# Nanobody mutations against an addiction module component

The binder covered a mostly helical surface of the target, an addiction module component. Acidic and nonpolar side chains lined this face, with a short loop along one side and the target's N-terminal tail at its edge.

Target: MNKDLPKVALELWRADALVLFDWLQEIDLNAVPISHPAQKQALMDLLTRLEETDAAVATHEETDAAKAEVSQDMGW

Starting nanobody (VHH): QVQLVESGGGLVQAGGSLRLSCAASGSTSSIRFTGWYRQAPGKERELVAAILSNADAAYYADSVKGRFTISRDNAKNTVYLQMNSLKPEDTAVYYCAARLTGGTEKYWGQGTQVTVSS

In silico complex, binder last:
């Protein structure tokens, strides 16, 4: 039997997506503080969805530019 | 640089099982993402299962959860897809793909045909 799980749609600012992917794909997800194993599964699922976006094909230079964009927007 | 070779496809009756293998060679210690994709005629390629080197969890598409299991044997540099309770809708060419740490493109295998007869 196929599952048809309900979905939530989310739009992210591209700079946020690049920064988030760059961080999540470098850290040890097994070491993230969690109180339930479903939390790590949700992070794995999120990172895998980001893998299928333009964030996963960003160059190092584009990722650094995205960090600068976030900083500029926040006034840092 | 990585080379990927899939094997284990074939013809099977609905309800049956197959195990696909994705053998990797080359810079295999740098692999961050390994995914199994499938493409049926006239449809877009879709990700069905994935594993990451930085997590001990696996991703599954809704349509295969509970039926397919992805696993990794690091000693053999091989990723497996165990496919149980197969349905005619699972008929497709199955591809293995990998992305290296810091890489911006995926390496793809040649594909292996899975045909599920009713």
């Amino acid at each position: 039997m196929n599952k048809d799980l309900p979905k939530v749609a989310l739009e992210l600012w591209r700079a946020d997506a690049l920064v988030l992917f760059d961080w999540l794909q470098e850290i040890d997800l097994n070491a993230v503080p969690i109180s339930h194993p479903a939390q790590k599964q949700a992070l794995m699922d999120l990172l895998t969805r980001l893998e299928e976006t333009d964030a996963a094909v960003a160059t190092h230079e584009e990722t650094d530019a995205a960090k600068a964009e976030v900083s500029q927007d926040m006034g840092w | 640089q990585v080379q990927l070779v899939e094997s284990g496809g074939g013809l099977v009756q609905a309800g049956g099982s197959l195990r696909l293998s994705c053998a990797a060679s080359g810079s295999t210690s740098s692999i961050r993402f390994t995914g199994w994709y499938r493409q049926a005629p006239g449809k877009e390629r879709e990700l069905v299962a994935a594993i990451l080197s930085n997590a001990d969890a696996a991703y599954y598409a809704d349509s295969v959860k509970g039926r397919f299991t992805i696993s990794r044997d690091n000693a053999k540099n091989t990723v497996y897809l165990q496919m149980n309770s197969l349905k005619p809708e699972d008929t497709a060419v199955y591809y293995c793909a990998a992305r290296l740490t810091g890489g911006t493109e995926k390496y793809w295998g040649q594909g292996t045909q899975v045909t599920v007869s009713s």

Residues are numbered sequentially along each chain, without an antibody numbering scheme. All structures and outcomes here came from prediction and scoring, and none was confirmed by experiment. Every mutation was in the binder, and each design was built on the running best and compared with it.

## CDR1, CDR2 and CDR3 around the helical face

The first design combined F33H in CDR1 with G103V in CDR3 and was predicted to bind far more weakly. F33 had rested against target E51, while G103 only grazed target A56. The variant could not be placed reliably, so neither the more polar ring nor the added bulk could be singled out.

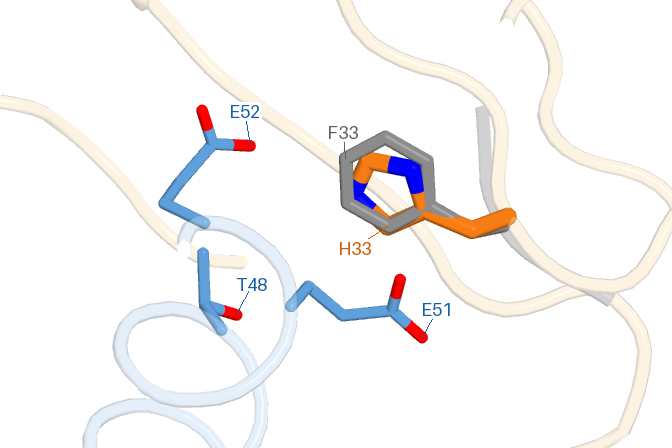
F33H near target T48, E51 and E52, with the old side chain in gray, the new one in orange and target residues in blue. Throughout, dashed lines are the polar contacts of just the one model drawn; the text goes by what most predictions agree on, which may be fewer bonds.

With A58V in CDR2, the modelled interaction got weaker. The backbone hydrogen bond to target Q41 survived, but binder D56 lost its hydrogen bond to target N30, and binder K106 its salt bridge to target E52. New contacts appeared elsewhere, suggesting that the branched side chain shifted the fit.

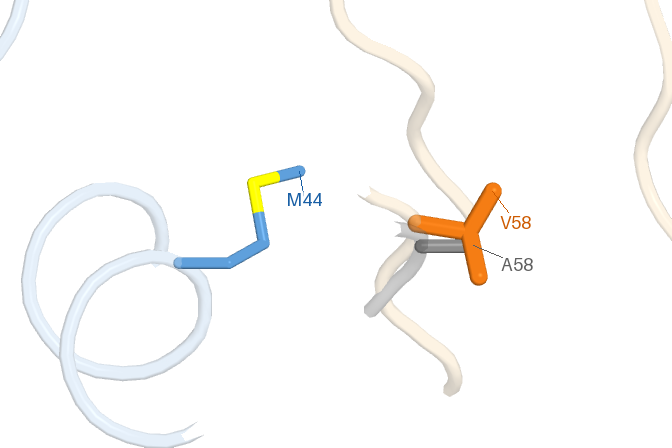
A58V beside target M44.

N54G with D56S, both in CDR2, was far inferior by the score. N54 had hydrogen-bonded to the backbone of target I27 and L29, while D56 had met target N30 and formed a salt bridge with K40. No dependable pose emerged, perhaps because both attachments to the target's loop were trimmed at once.

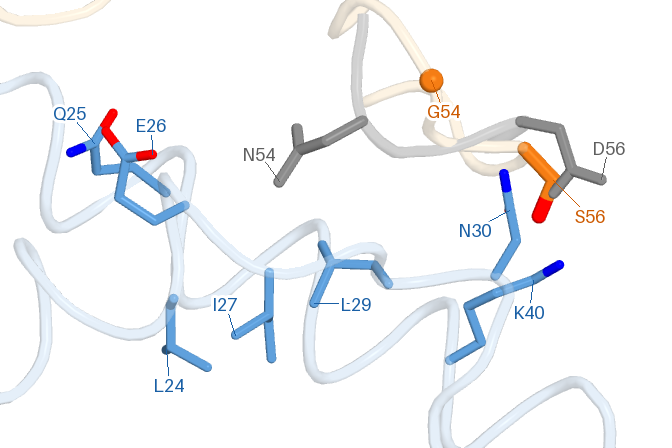
N54G and D56S laid onto the earlier design's pose, near target I27, L29, N30 and K40.

Pairing F33Y with R99I in CDR3 made the modelled interaction much weaker. R99 had lain against target F21 and formed a salt bridge with E51, which F33 also touched. Isoleucine could not supply that charge, but with two changes and an uncertain pose, the cause stayed open.

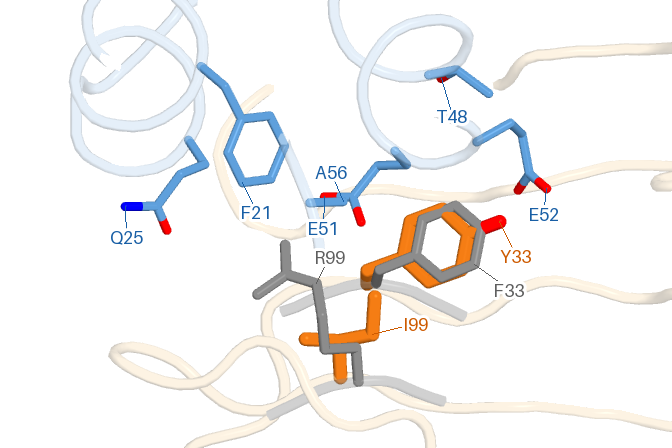
R99I and F33Y near target F21, Q25, E51 and E52.

The N54F and D56E design was predicted to bind much more weakly and had no trustworthy pose. Phenylalanine lacked asparagine's hydrogen-bonding amide, and glutamate kept the charge but reached farther. Either might have disrupted the close fit against the target's loop.

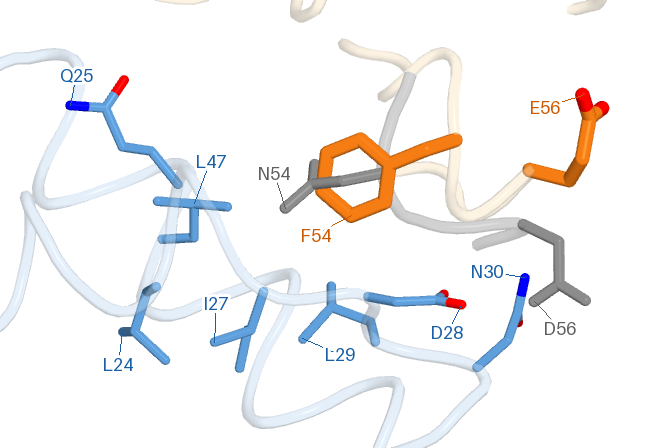
N54F and D56E near target I27, D28, L29 and N30.

D56G alone was inferior by the score. Glycine kept no stable contact with the target, losing the K40 salt bridge and even the backbone hydrogen bond to N30. The aspartate therefore probably helped position the loop as well as supplying charge.

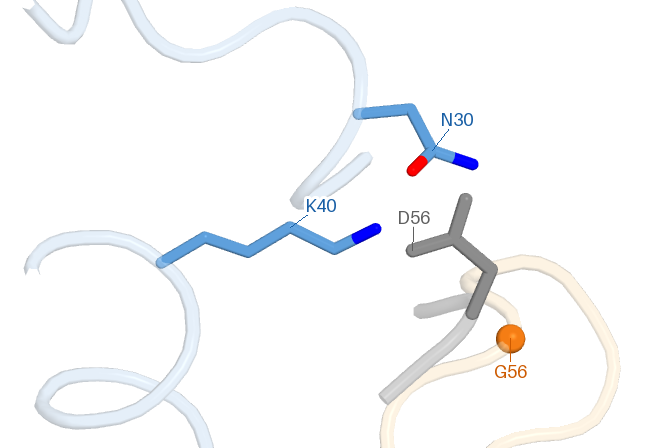
D56G beside target N30 and K40.

T101I in CDR3 left predicted binding essentially unchanged, and the starting nanobody remained the running best. Threonine had only brushed target E26 and isoleucine made no lasting contact, so little seemed to depend on this side chain.

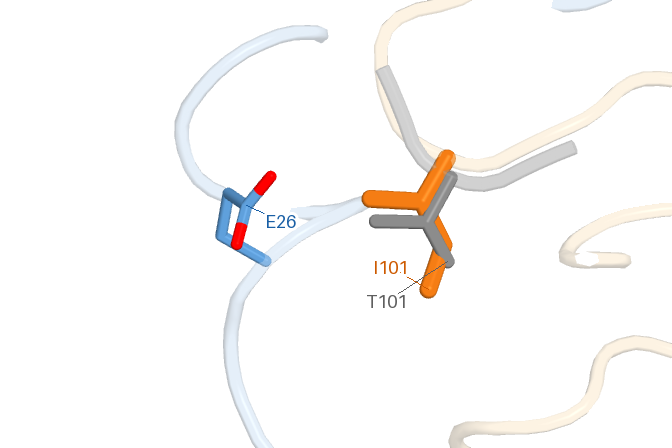
T101I beside target E26.

F33Y together with G103Q was far inferior by the score. It added a hydroxyl to the ring against target E51 and a long polar side chain near target A56. Without a reliable pose, there were no new contacts to explain the drop.

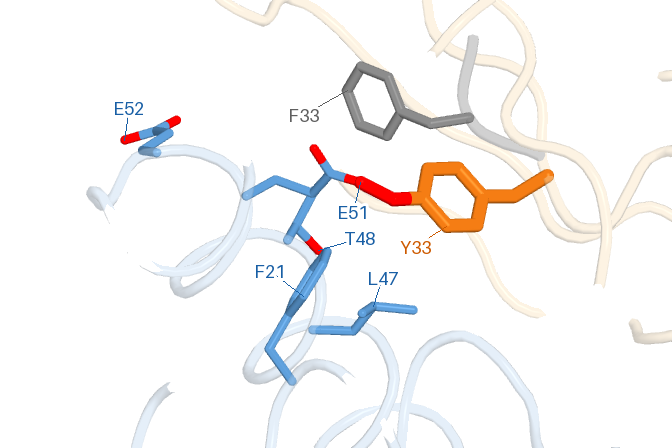
F33Y near target L47, T48, E51 and E52.

A50H in CDR2 was predicted to bind more weakly. Alanine had scarcely reached target M44 and T48, whereas histidine pressed against T48 and E51. Binder F33 and L52 also gained contacts, but binder A55 and D56 lost contacts with target L29 and N30. The larger ring may have levered CDR2 away from that loop.

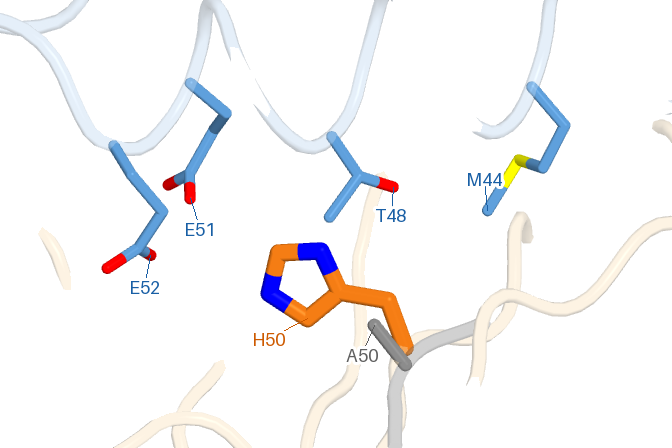
A50H near target M44, T48, E51 and E52.

The modelled interaction also got weaker with D56H. Histidine only skimmed target N30 and K40, without the hydrogen bond or salt bridge. As with glycine, the result suggested that a short acid suited this spot beside the lysine.

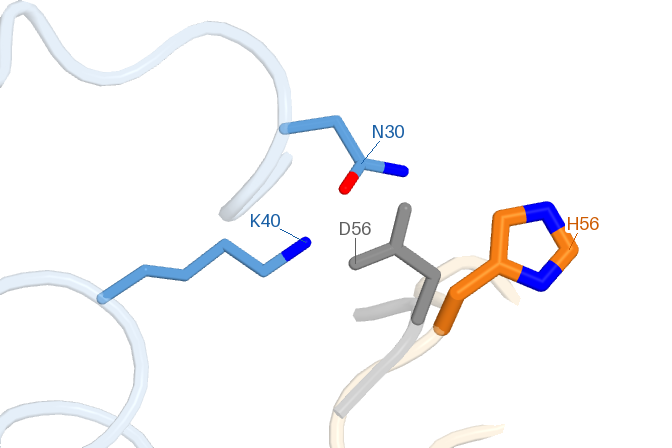
D56H beside target N30 and K40.

Combining F33Y with T104Y in CDR3 was predicted to bind far more weakly. T104 had sat against target V57 and T59, where tyrosine might have been too bulky, but the pose was unresolved. All three F33Y designs had now dropped sharply, casting suspicion on a mutation that was never tested alone.

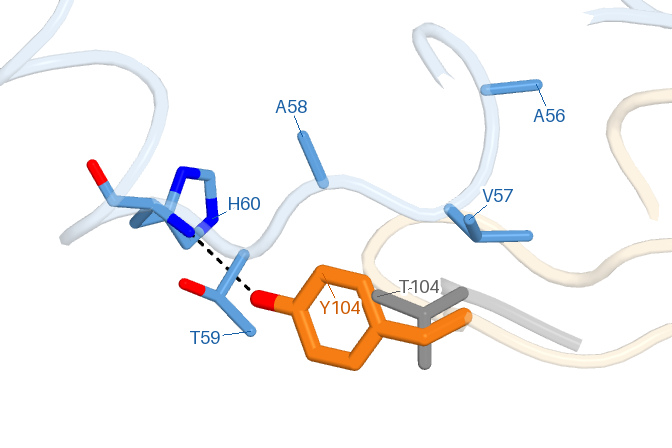
T104Y near target A56, V57, T59 and H60.

## CDR2 along the central helix and adjoining loop

L52Y was predicted to bind more tightly and became the running best. Leucine had covered target M44 and L47. Tyrosine kept both, extended to T48 and E51, and hydrogen-bonded to E51, although binder K106 lost its salt bridge with target E52. The ring and hydroxyl seemed well matched to a nonpolar patch ending in an acid.

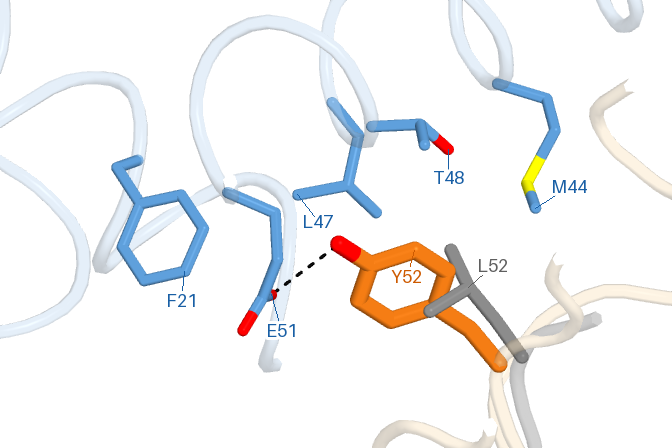
L52Y among target M44, L47, T48 and E51.

On that background, N54H with D56G was inferior by the score. N54 had hydrogen-bonded to the backbone of target L24, Q25, I27 and L29, and histidine kept only the I27 bond. G56 gave up the bond to target N30. Since D56G had already been detrimental alone, histidine's share was unclear.

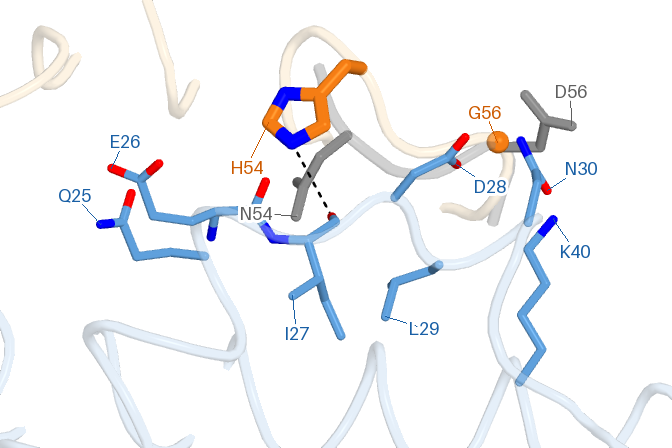
N54H and D56G near target Q25, I27, L29, N30 and K40.

With A57N in CDR2 and T101I, the modelled interaction got stronger, and both were carried into the running best. A57 had touched only target M44. Asparagine kept that contact, leaned on K40 and hydrogen-bonded to its backbone, while position 101 made no consistent contact before or after. The earlier neutral result for T101I pointed toward N57 as the likelier contributor, though A57N was not tested alone.

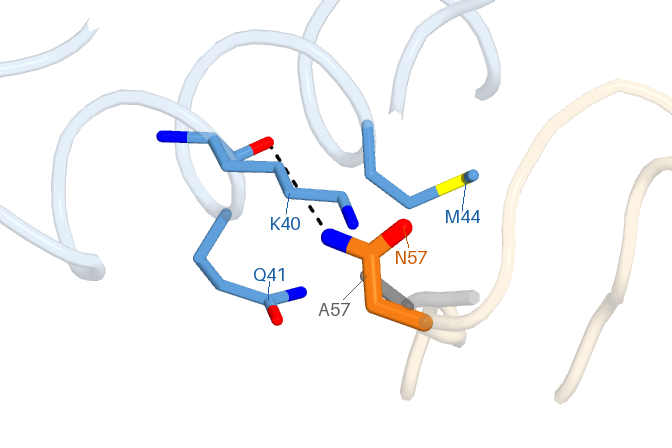
A57N beside target K40, Q41 and M44.

## CDR1 and the contacts around target E51

R32K in CDR1 with Y52P was far inferior by the score, and its placement was uncertain. R32 had hydrogen-bonded to the backbone of target Q25, which the shorter lysine might have missed. Proline removed the aromatic ring and hydroxyl and could have distorted CDR2, but the two effects could not be separated.

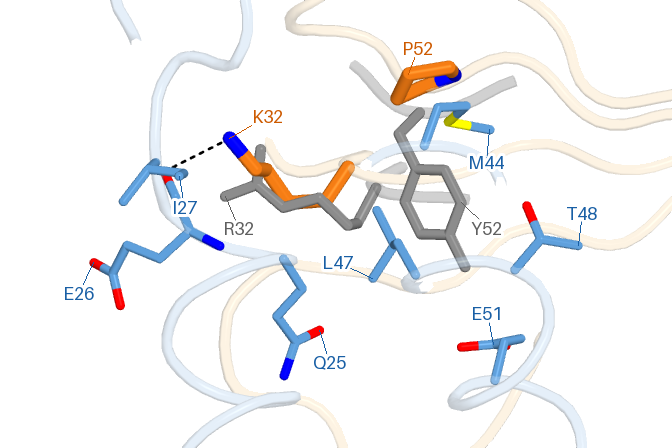
Y52P and R32K near target Q25, M44, L47 and E51.

R32H with R99L was predicted to bind much more weakly. H32 touched target Q25 without the hydrogen bond, and L99 met target A56, giving up F21 and the E51 salt bridge. Binder Y52 also switched its hydrogen bond from target E51 to T48. The polar network around E51 appeared to unravel, though neither mutation was isolated.

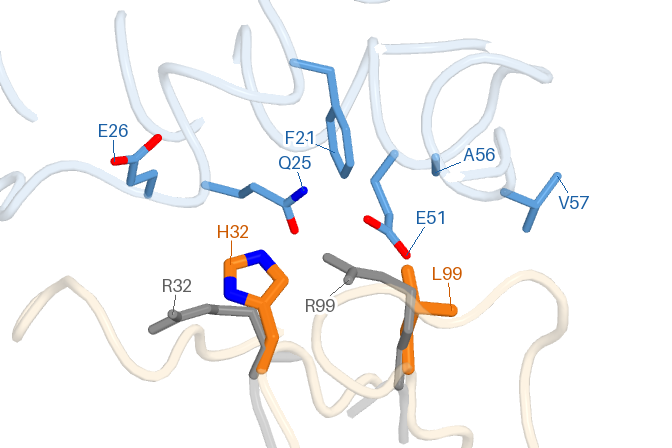
R99L and R32H near target F21, Q25, E51 and A56.

## The whole interface

The best design overall carried L52Y, A57N and T101I and was far superior to the start by the score, with a confidently predicted interface.

Final nanobody: QVQLVESGGGLVQAGGSLRLSCAASGSTSSIRFTGWYRQAPGKERELVAAIYSNADNAYYADSVKGRFTISRDNAKNTVYLQMNSLKPEDTAVYYCAARLIGGTEKYWGQGTQVTVSS

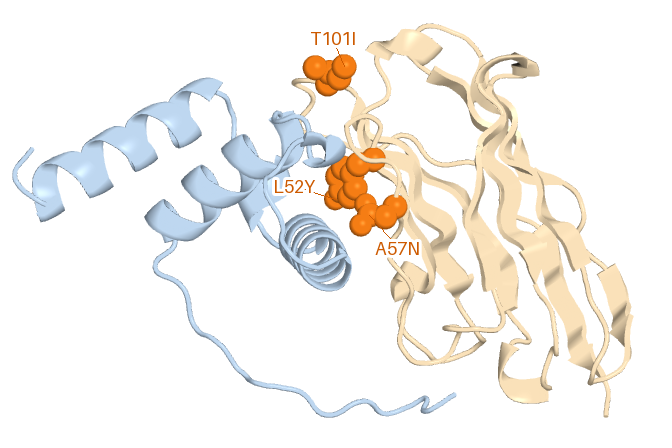
The final complex, with the target in pale blue, the binder in pale orange and side chains that differ from the start as orange spheres.

The predictions favored a binder that covered the target's M44 to E51 stretch while holding the neighboring loop. On the helix, that meant tyrosine at binder position 52, offering both a broad ring and a hydrogen bond. Binder R99 and K106 supplied positive charge to target E51, with F33 alongside.

Toward the loop, the models favored short polar side chains: D56 facing target N30 and K40, and probably N54 and N57, whose amides could bond to the target's backbone. Binder R32 reached the backbone of target Q25, and position 101 accepted either threonine or isoleucine.

The predictions argued against replacing D56 or adding bulk at binder A50 or A58, where extra contacts came with a loosened hold on the loop. Binder R32, F33, N54 and R99 also looked worth keeping, although that evidence came only from paired mutations.